Reshaping a minibinder for a DUF2625 family protein

The binder covers a surface of strands, loops and helix edges on a DUF2625 family protein from Pseudomonas syringae, where aromatic and aliphatic side chains lie among arginines and aspartates. All structures and outcomes here come from computation, not from measurement.

Target sequence: MKELKDLVDHRESALPLVEEMLADASVNHQLLPSSAESSSVLTRLQVTTRSTLGTIAYHTGGLLIDRGWLRVLGSGHPLLPRNLADWNEGRADGCLLVADDVVGGFFAINGGGLGDDVGEMYYWAPDTLKWEQLEIAVVNFFRTPQSVIVRPLAAHIDWAAYSPVS

Starting binder, 74 residues: MIEDLKDERIENMRERLGQIKEYLEEQGDEEAEELIKEVDELLEIVDEQIENGEDDEVLKKVVKKMYEIIEAIE

Here is the predicted structure of the unmutated complex.
């Protein structure tokens, strides 16, 4: 396992990239201050701050999108008390849980446990109780009015750059 | 494994209903006060389900009402 000093890179941090992505999106957002657990979270995840995942996990307590209606997990904060490491421990096998939404849905990066398409985003819908590839979930939800609000917000995140591996 | 998020679903739903209520309280208008009453009804249902056991059809209706409340805010 790499030590914290090998995971944190102050000169090549992805934080400016995360800030740029959020500024380019026409959606309200807030980066929460990082928690005292940030070093532990990063070390348990074994990702670097050169990745967007590692930067969010270390440099933020999480991201609130559109008043927190979509929340991307980080190191923890009172407005998002789950941290990436604790939330995934015992819950994730072959994936990484990374976000939740205002209706109780969850988002995960597939690591092989949800399907063959490693690195793709999946959504656990609280009404169907099933994981679906985000693209598939979006198509099914757009046939119902209830999904119009949450799904477009998720599309403002560049999930392809949101990788657990650096 | 991941299919077992049902317990986390209901805890997340309760947390999110509380946050929606706080948002509505900050708005303070008449429409927001009516939506708060709907949120409180959903919170009662969720709390009962946590204590007495989850029924997927009941919670599906809660999710549908949460969507309706969010759509009314937008």
């Amino acid at each position: 396992m790499k030590e914290l000093k090998d995971l944190v890179d102050h000169r090549e941090s992805a934080l400016p990239l995360v800030e740029e992505m959020l500024a380019d999106a026409s959606v309200n957002h807030q980066l929460l201050p990082s928690s005292a657990e940030s070093s532990s979270v990063l070390t348990r995840l074994q990702v670097t701050t050169r990745s967007t995942l590692g930067t969010i996990a270390y440099h933020t307590g999480g991201l609130l999108i559109d008043r927190g209606w979509l929340r991307v997990l980080g190191s923890g904060h009172p407005l998002l008390p789950r941290n990436l490491a604790d939330w995934n421990e015992g819950r994730a096998d072959g994936c990484l849980l990374v976000a939740d939404d205002v209706v109780g849905g969850f988002f995960a990066i597939n690591g092989g446990g949800l399907g063959d398409d490693v690195g793709e985003m999946y959504y656990w819908a609280p009404d169907t109780l099933k994981w679906e590839q985000l693209e598939i979930a979006v198509v099914n939800f757009f046939r119902t009015p209830q999904s119009v609000i949450v799904r477009p917000l998720a599309a403002h995140i560049d999930w392809a750059a949101y990788s657990p591996v650096s | 494994m991941i299919e077992d998020l049902k317990d986390e679903r209901i805890e997340n739903m309760r947390e999110r209903l509380g946050q929606i209520k706080e948002y509505l309280e900050e708005q303070g208008d008449e429409e927001a006060e009516e939506l708060i009453k709907e949120v409180d009804e959903l919170l009662e249902i969720v709390d009962e389900q946590i204590e007495n056991g989850e029924d997927d059809e009941v919670l599906k209706k809660v999710v549908k009402k949460m969507y309706e409340i969010i759509e009314a805010i937008e």

The binder meets this surface mainly through its first and third helices and its two ends. Each trial alters the baseline, meaning the best design so far, and a change is carried forward only if it improves on that design.

1. Do R16F and Y67E together undermine what the starting design does well? Prediction: No, they improve on it greatly, and both enter the baseline. In the first helix, binder Arg16 hydrogen-bonds to the target backbone but sits near the target's positive Arg71. Phe16 instead lies against target Trp69, Arg71, Asp101 and Val102. In the third helix, binder position 67 trades target Val103 for Phe142, while elsewhere binder Asn12 gains a hydrogen bond to target Asp100. Relief of charge repulsion may help, but neither change can be credited alone.

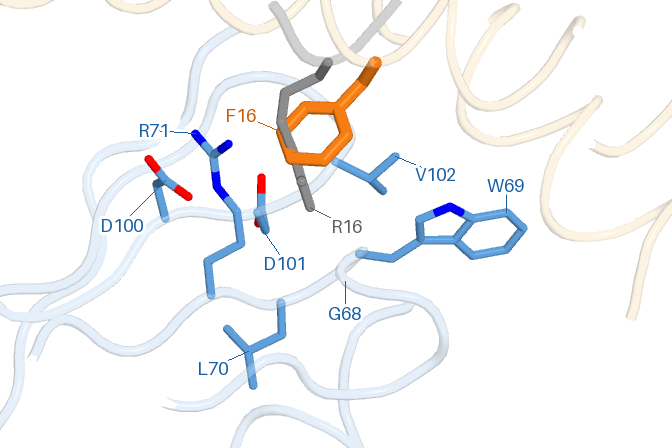
R16F beside target Trp69, Arg71, Asp101 and Val102, with the old side chain gray, the new one orange and target residues blue. In every panel, a dashed line is a polar contact in that particular model; the discussion ignores those that don't recur across predictions.

2. Before I order I2N, is it expected to hurt binding? Prediction: Yes, binding suffers. Binder Ile2, in the opening loop, has no stable partner in this baseline. Asn2 hydrogen-bonds to target Trp124, but binder Phe16 loses touch with target Trp69. The new bond may not repay that loss.

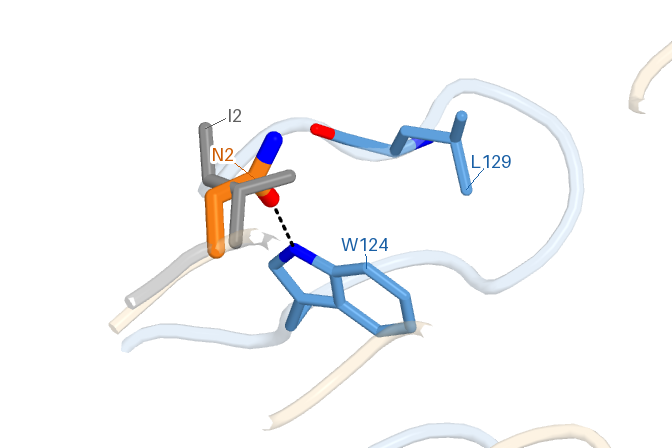
I2N with target Trp124 and Leu129.

3. Which word fits the K6P variant's modelled binding, stronger or weaker? Prediction: Much weaker. Binder Lys6 rests against target Leu129 at the start of the first helix, and with proline the binder cannot be placed reliably. Proline restricts the backbone and may distort this stretch.

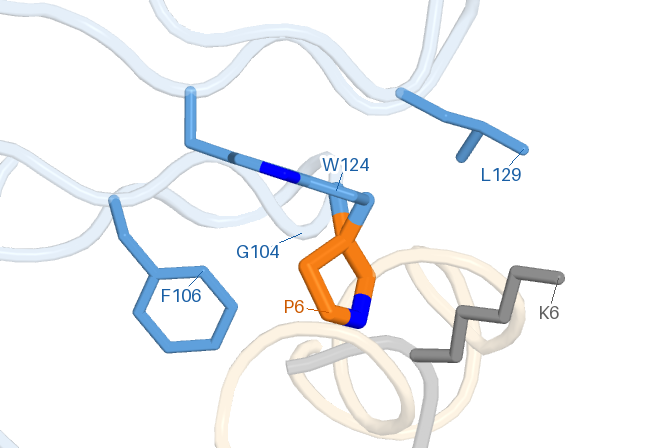
K6P with target Phe106, Trp124 and Leu129.

4. How should L5I rank against the baseline? Prediction: Far below it. Binder Leu5, just before the first helix, nestles among target Phe106, Trp124 and Trp131. Ile5 keeps these partners and adds target Leu97, so its contacts do not explain the drop. Branching closer to the backbone may fit this aromatic cluster less comfortably.

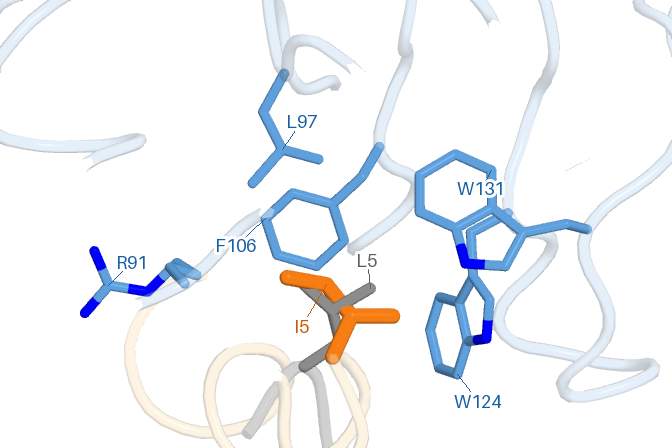
L5I among target Leu97, Phe106, Trp124 and Trp131.

5. Does R9W undercut the baseline's strengths? Prediction: Yes, it sets the design back. In the first helix, binder Arg9 lies along target Gly104, Trp124 and Pro126 and hydrogen-bonds to the Pro126 backbone. Trp9 also reaches target Leu129 but lacks that bond, and binder Lys6, Val63 and Met66 each lose a contact. The bulky ring may unsettle the surrounding fit.

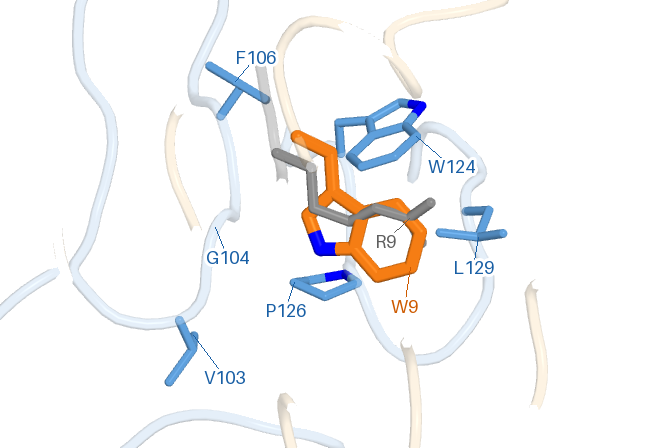
R9W with target Gly104, Trp124, Pro126 and Leu129.

6. Before E74N goes on the order sheet, does it harm predicted binding? Prediction: No, it helps, and it joins the baseline. Glu74, the binder's last residue, sits near the similarly negative target Asp66. Neutral Asn74 hydrogen-bonds to target Arg67. Exchanging repulsion for a polar bond probably accounts for the gain.

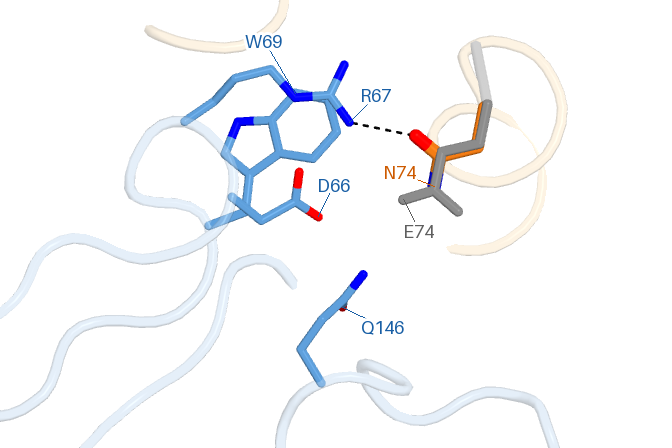
E74N with target Asp66, Arg67 and Trp69.

7. Is computed binding stronger or weaker with Y23Q? Prediction: Weaker. Binder Tyr23, in the first helix, both leans on target Arg67 and hydrogen-bonds to it. Gln23 does the same, so these contacts leave the result unexplained. A broad aromatic ring may support the arginine better than a small amide does.

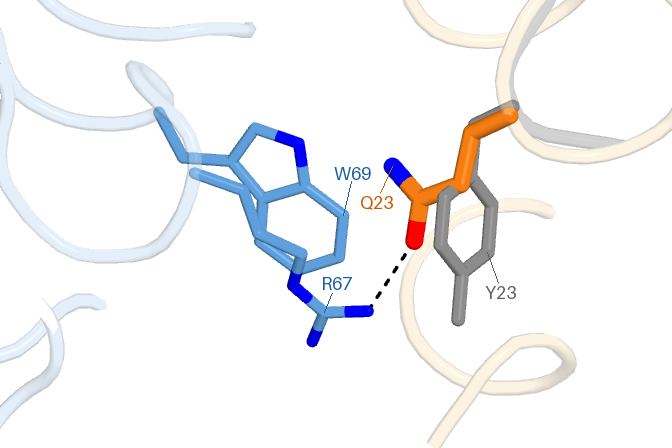
Y23Q with target Arg67 and Trp69.

8. Where does K60R stand relative to the baseline? Prediction: About level, so binder Lys60 stays. Either side chain touches target Asp127 from the third helix. With charge and partner unchanged, arginine appears to offer nothing extra here.

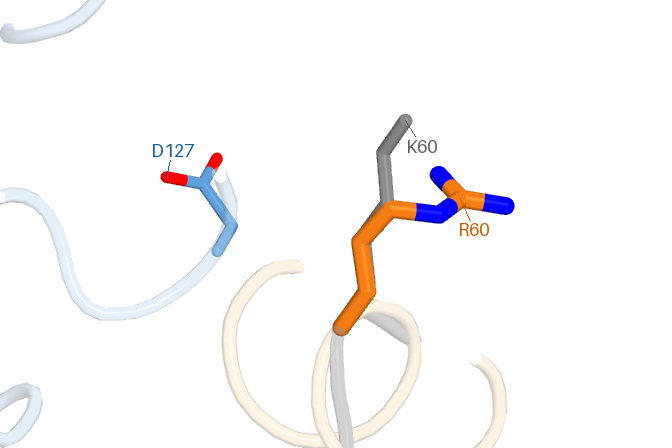
K60R beside target Asp127.

9. Does K6R erode what the baseline achieves? Prediction: No, it builds on it and is carried forward. Binder Arg6 touches target Leu129 just as lysine does, and nearby binder Arg9 gains contact with target Gly104. The start of the first helix may sit more snugly, though the contacts offer only that small clue.

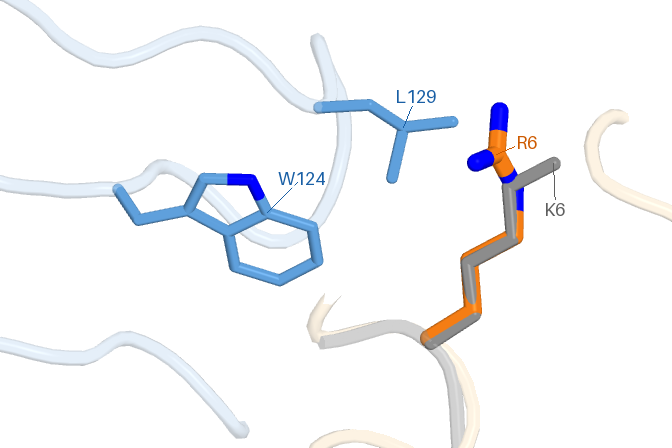
K6R with target Trp124 and Leu129.

10. If I order N12Q, should I expect binding to suffer? Prediction: Yes, severely. Binder Asn12, in the first helix, hydrogen-bonds to target Arg82 and Asp100 and touches Phe106. Gln12 keeps all this and adds bonds to target Arg71 and the Asp101 backbone, while binder Arg9 loses target Gly104. The richer contacts do not explain the loss, though the longer side chain may crowd the site.

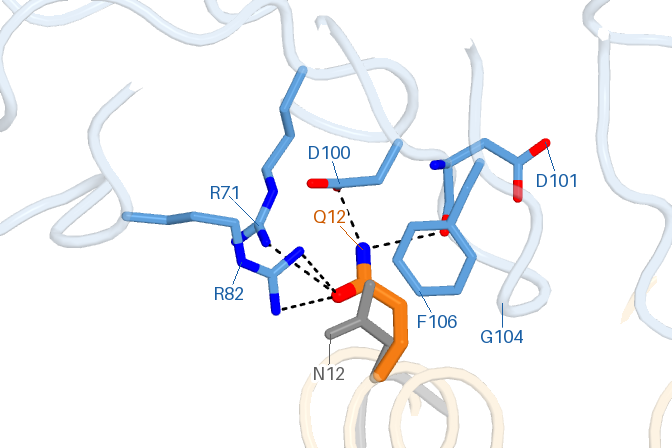
N12Q among target Arg71, Arg82, Asp100, Asp101 and Phe106.

11. Stronger or weaker: which describes modelled binding with N74H? Prediction: Far weaker. Binder His74 gives up asparagine's hydrogen bond to target Arg67, bonding to target Asp66 and touching Trp69 instead. Binder Tyr23 also loses its bond to that arginine. This suggests that engaging target Arg67 matters more than the replacement contacts.

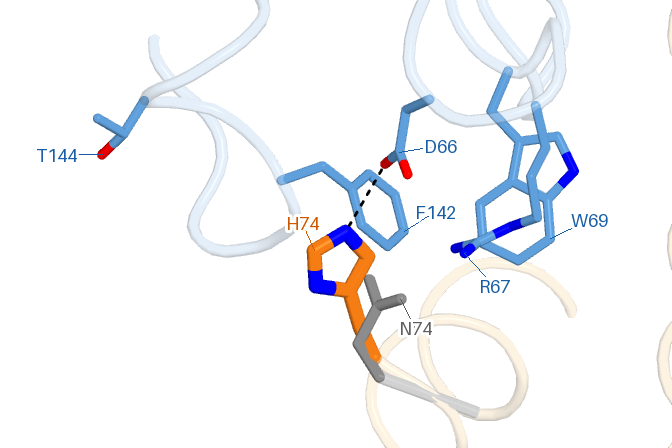
N74H with target Asp66, Arg67 and Trp69.

12. What rank does E67R earn against the baseline? Prediction: Roughly equal, so binder Glu67 remains. In this baseline the glutamate lies near the negative target Asp127, and arginine turns that repulsion into a salt bridge. Binder Arg9 meanwhile loses contact with target Gly104. The effects may cancel, or charge at this third-helix position may count for little.

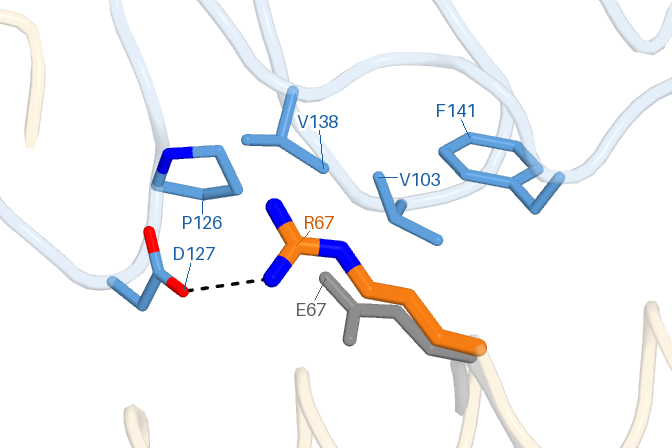
E67R with target Val103, Pro126, Asp127 and Phe141.

13. Do L5I and E8K together undermine the baseline? Prediction: Yes, heavily. Binder Glu8, in the first helix, forms a salt bridge with target Arg91 and lies against Trp87 and Phe106, whereas Lys8 finds no lasting partner. The binder shifts, and its residue 5 loses target Leu97, Trp124 and Trp131. Repulsion from target Arg91 is plausible, but L5I is already damaging alone in trial 4, so the share due to E8K is unknown.

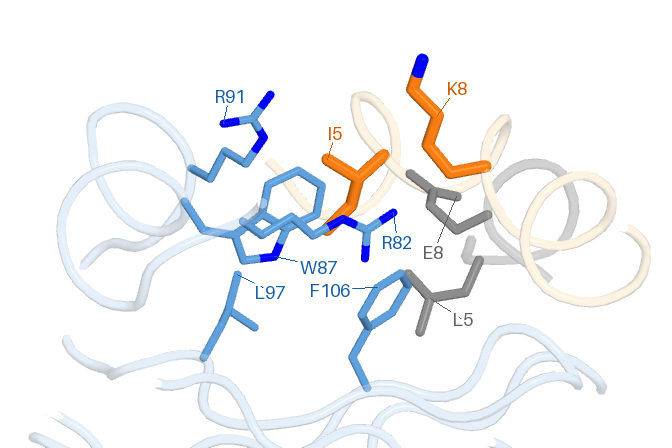
L5I and E8K near target Trp87, Arg91 and Phe106, with the old binder laid onto the new pose.

14. Before Y23K is ordered, is it expected to cost any binding? Prediction: Yes, a great deal. Binder Tyr23 now rests against target Arg67 and Trp69 and hydrogen-bonds to the arginine. Lys23 only grazes that arginine. Losing the ring and bringing positive charges together probably both contribute, which fits the milder loss with neutral glutamine.

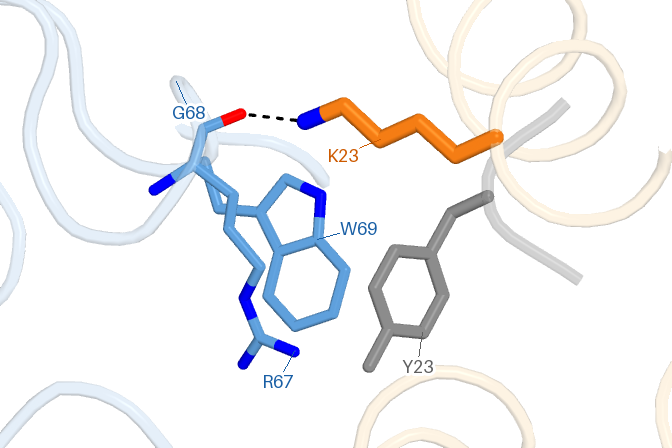
Y23K with target Arg67, Gly68 and Trp69.

15. Does pairing L5G with V63K make computed binding stronger or weaker? Prediction: Much weaker. Binder Leu5 fills the target's aromatic cluster, and binder Val63, in the third helix, sits against target Pro126 and Asp127. No dependable arrangement emerges for the variant. Glycine removes a hydrophobic side chain and lysine puts a long, charged one in place of a compact one, so either or both could be responsible.

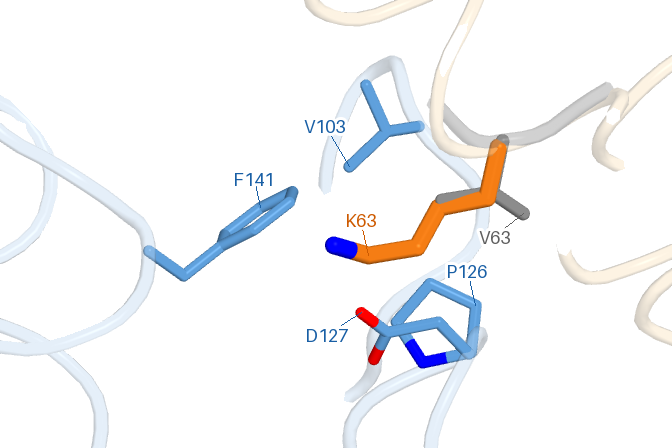
V63K near target Val103, Pro126 and Asp127, with the variant laid onto the earlier design's pose.

16. How does V63A place against the baseline? Prediction: Far below it. Binder Ala63 still touches target Pro126 but no longer reaches Asp127. Binder Arg9 also loses target Gly104, and binder Tyr23 its hydrogen bond to target Arg67. Valine's bulk may help seat the whole binder.

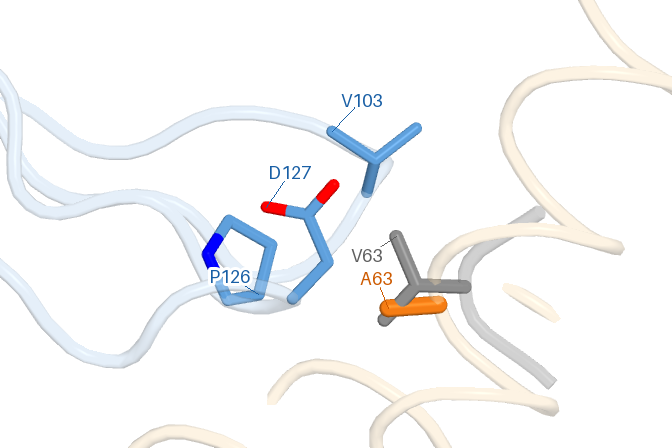
V63A with target Val103, Pro126 and Asp127.

The best design is the baseline from trial 9, carrying K6R, R16F, Y67E and E74N. It ranks far above the start, and its interface is predicted with confidence.

Final binder: MIEDLRDERIENMREFLGQIKEYLEEQGDEEAEELIKEVDELLEIVDEQIENGEDDEVLKKVVKKMEEIIEAIN

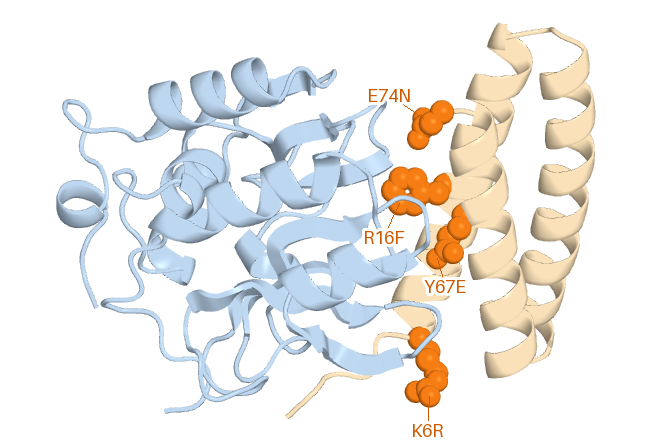
The whole final complex, with the target pale blue, the binder pale orange and the side chains that differ from the start as orange spheres.

What does this target want from a binder? The predictions favor nonpolar side chains of particular shapes: leucine at binder position 5 among target Phe106, Trp124 and Trp131, and valine at 63 against target Pro126 and Asp127. Phenylalanine at 16, beside target Arg71, also appears suitable, though it is tested only together with Y67E. For the other key contacts they favor arginine at binder positions 6 and 9, a short asparagine at 12 between target Arg82 and Asp100, and tyrosine at 23 with asparagine at 74 to hold target Arg67. Binder Glu8 retains its salt bridge to target Arg91, while binder positions 60 and 67 accept arginine without benefit.

The predictions argue against asparagine at binder position 2, isoleucine at 5, proline at 6, larger side chains at 9 and 12, loss of the ring at 23, a smaller residue at 63 and histidine at 74. Extra contacts alone are a poor guide on this surface, since several variants gain them and still have weaker predicted binding.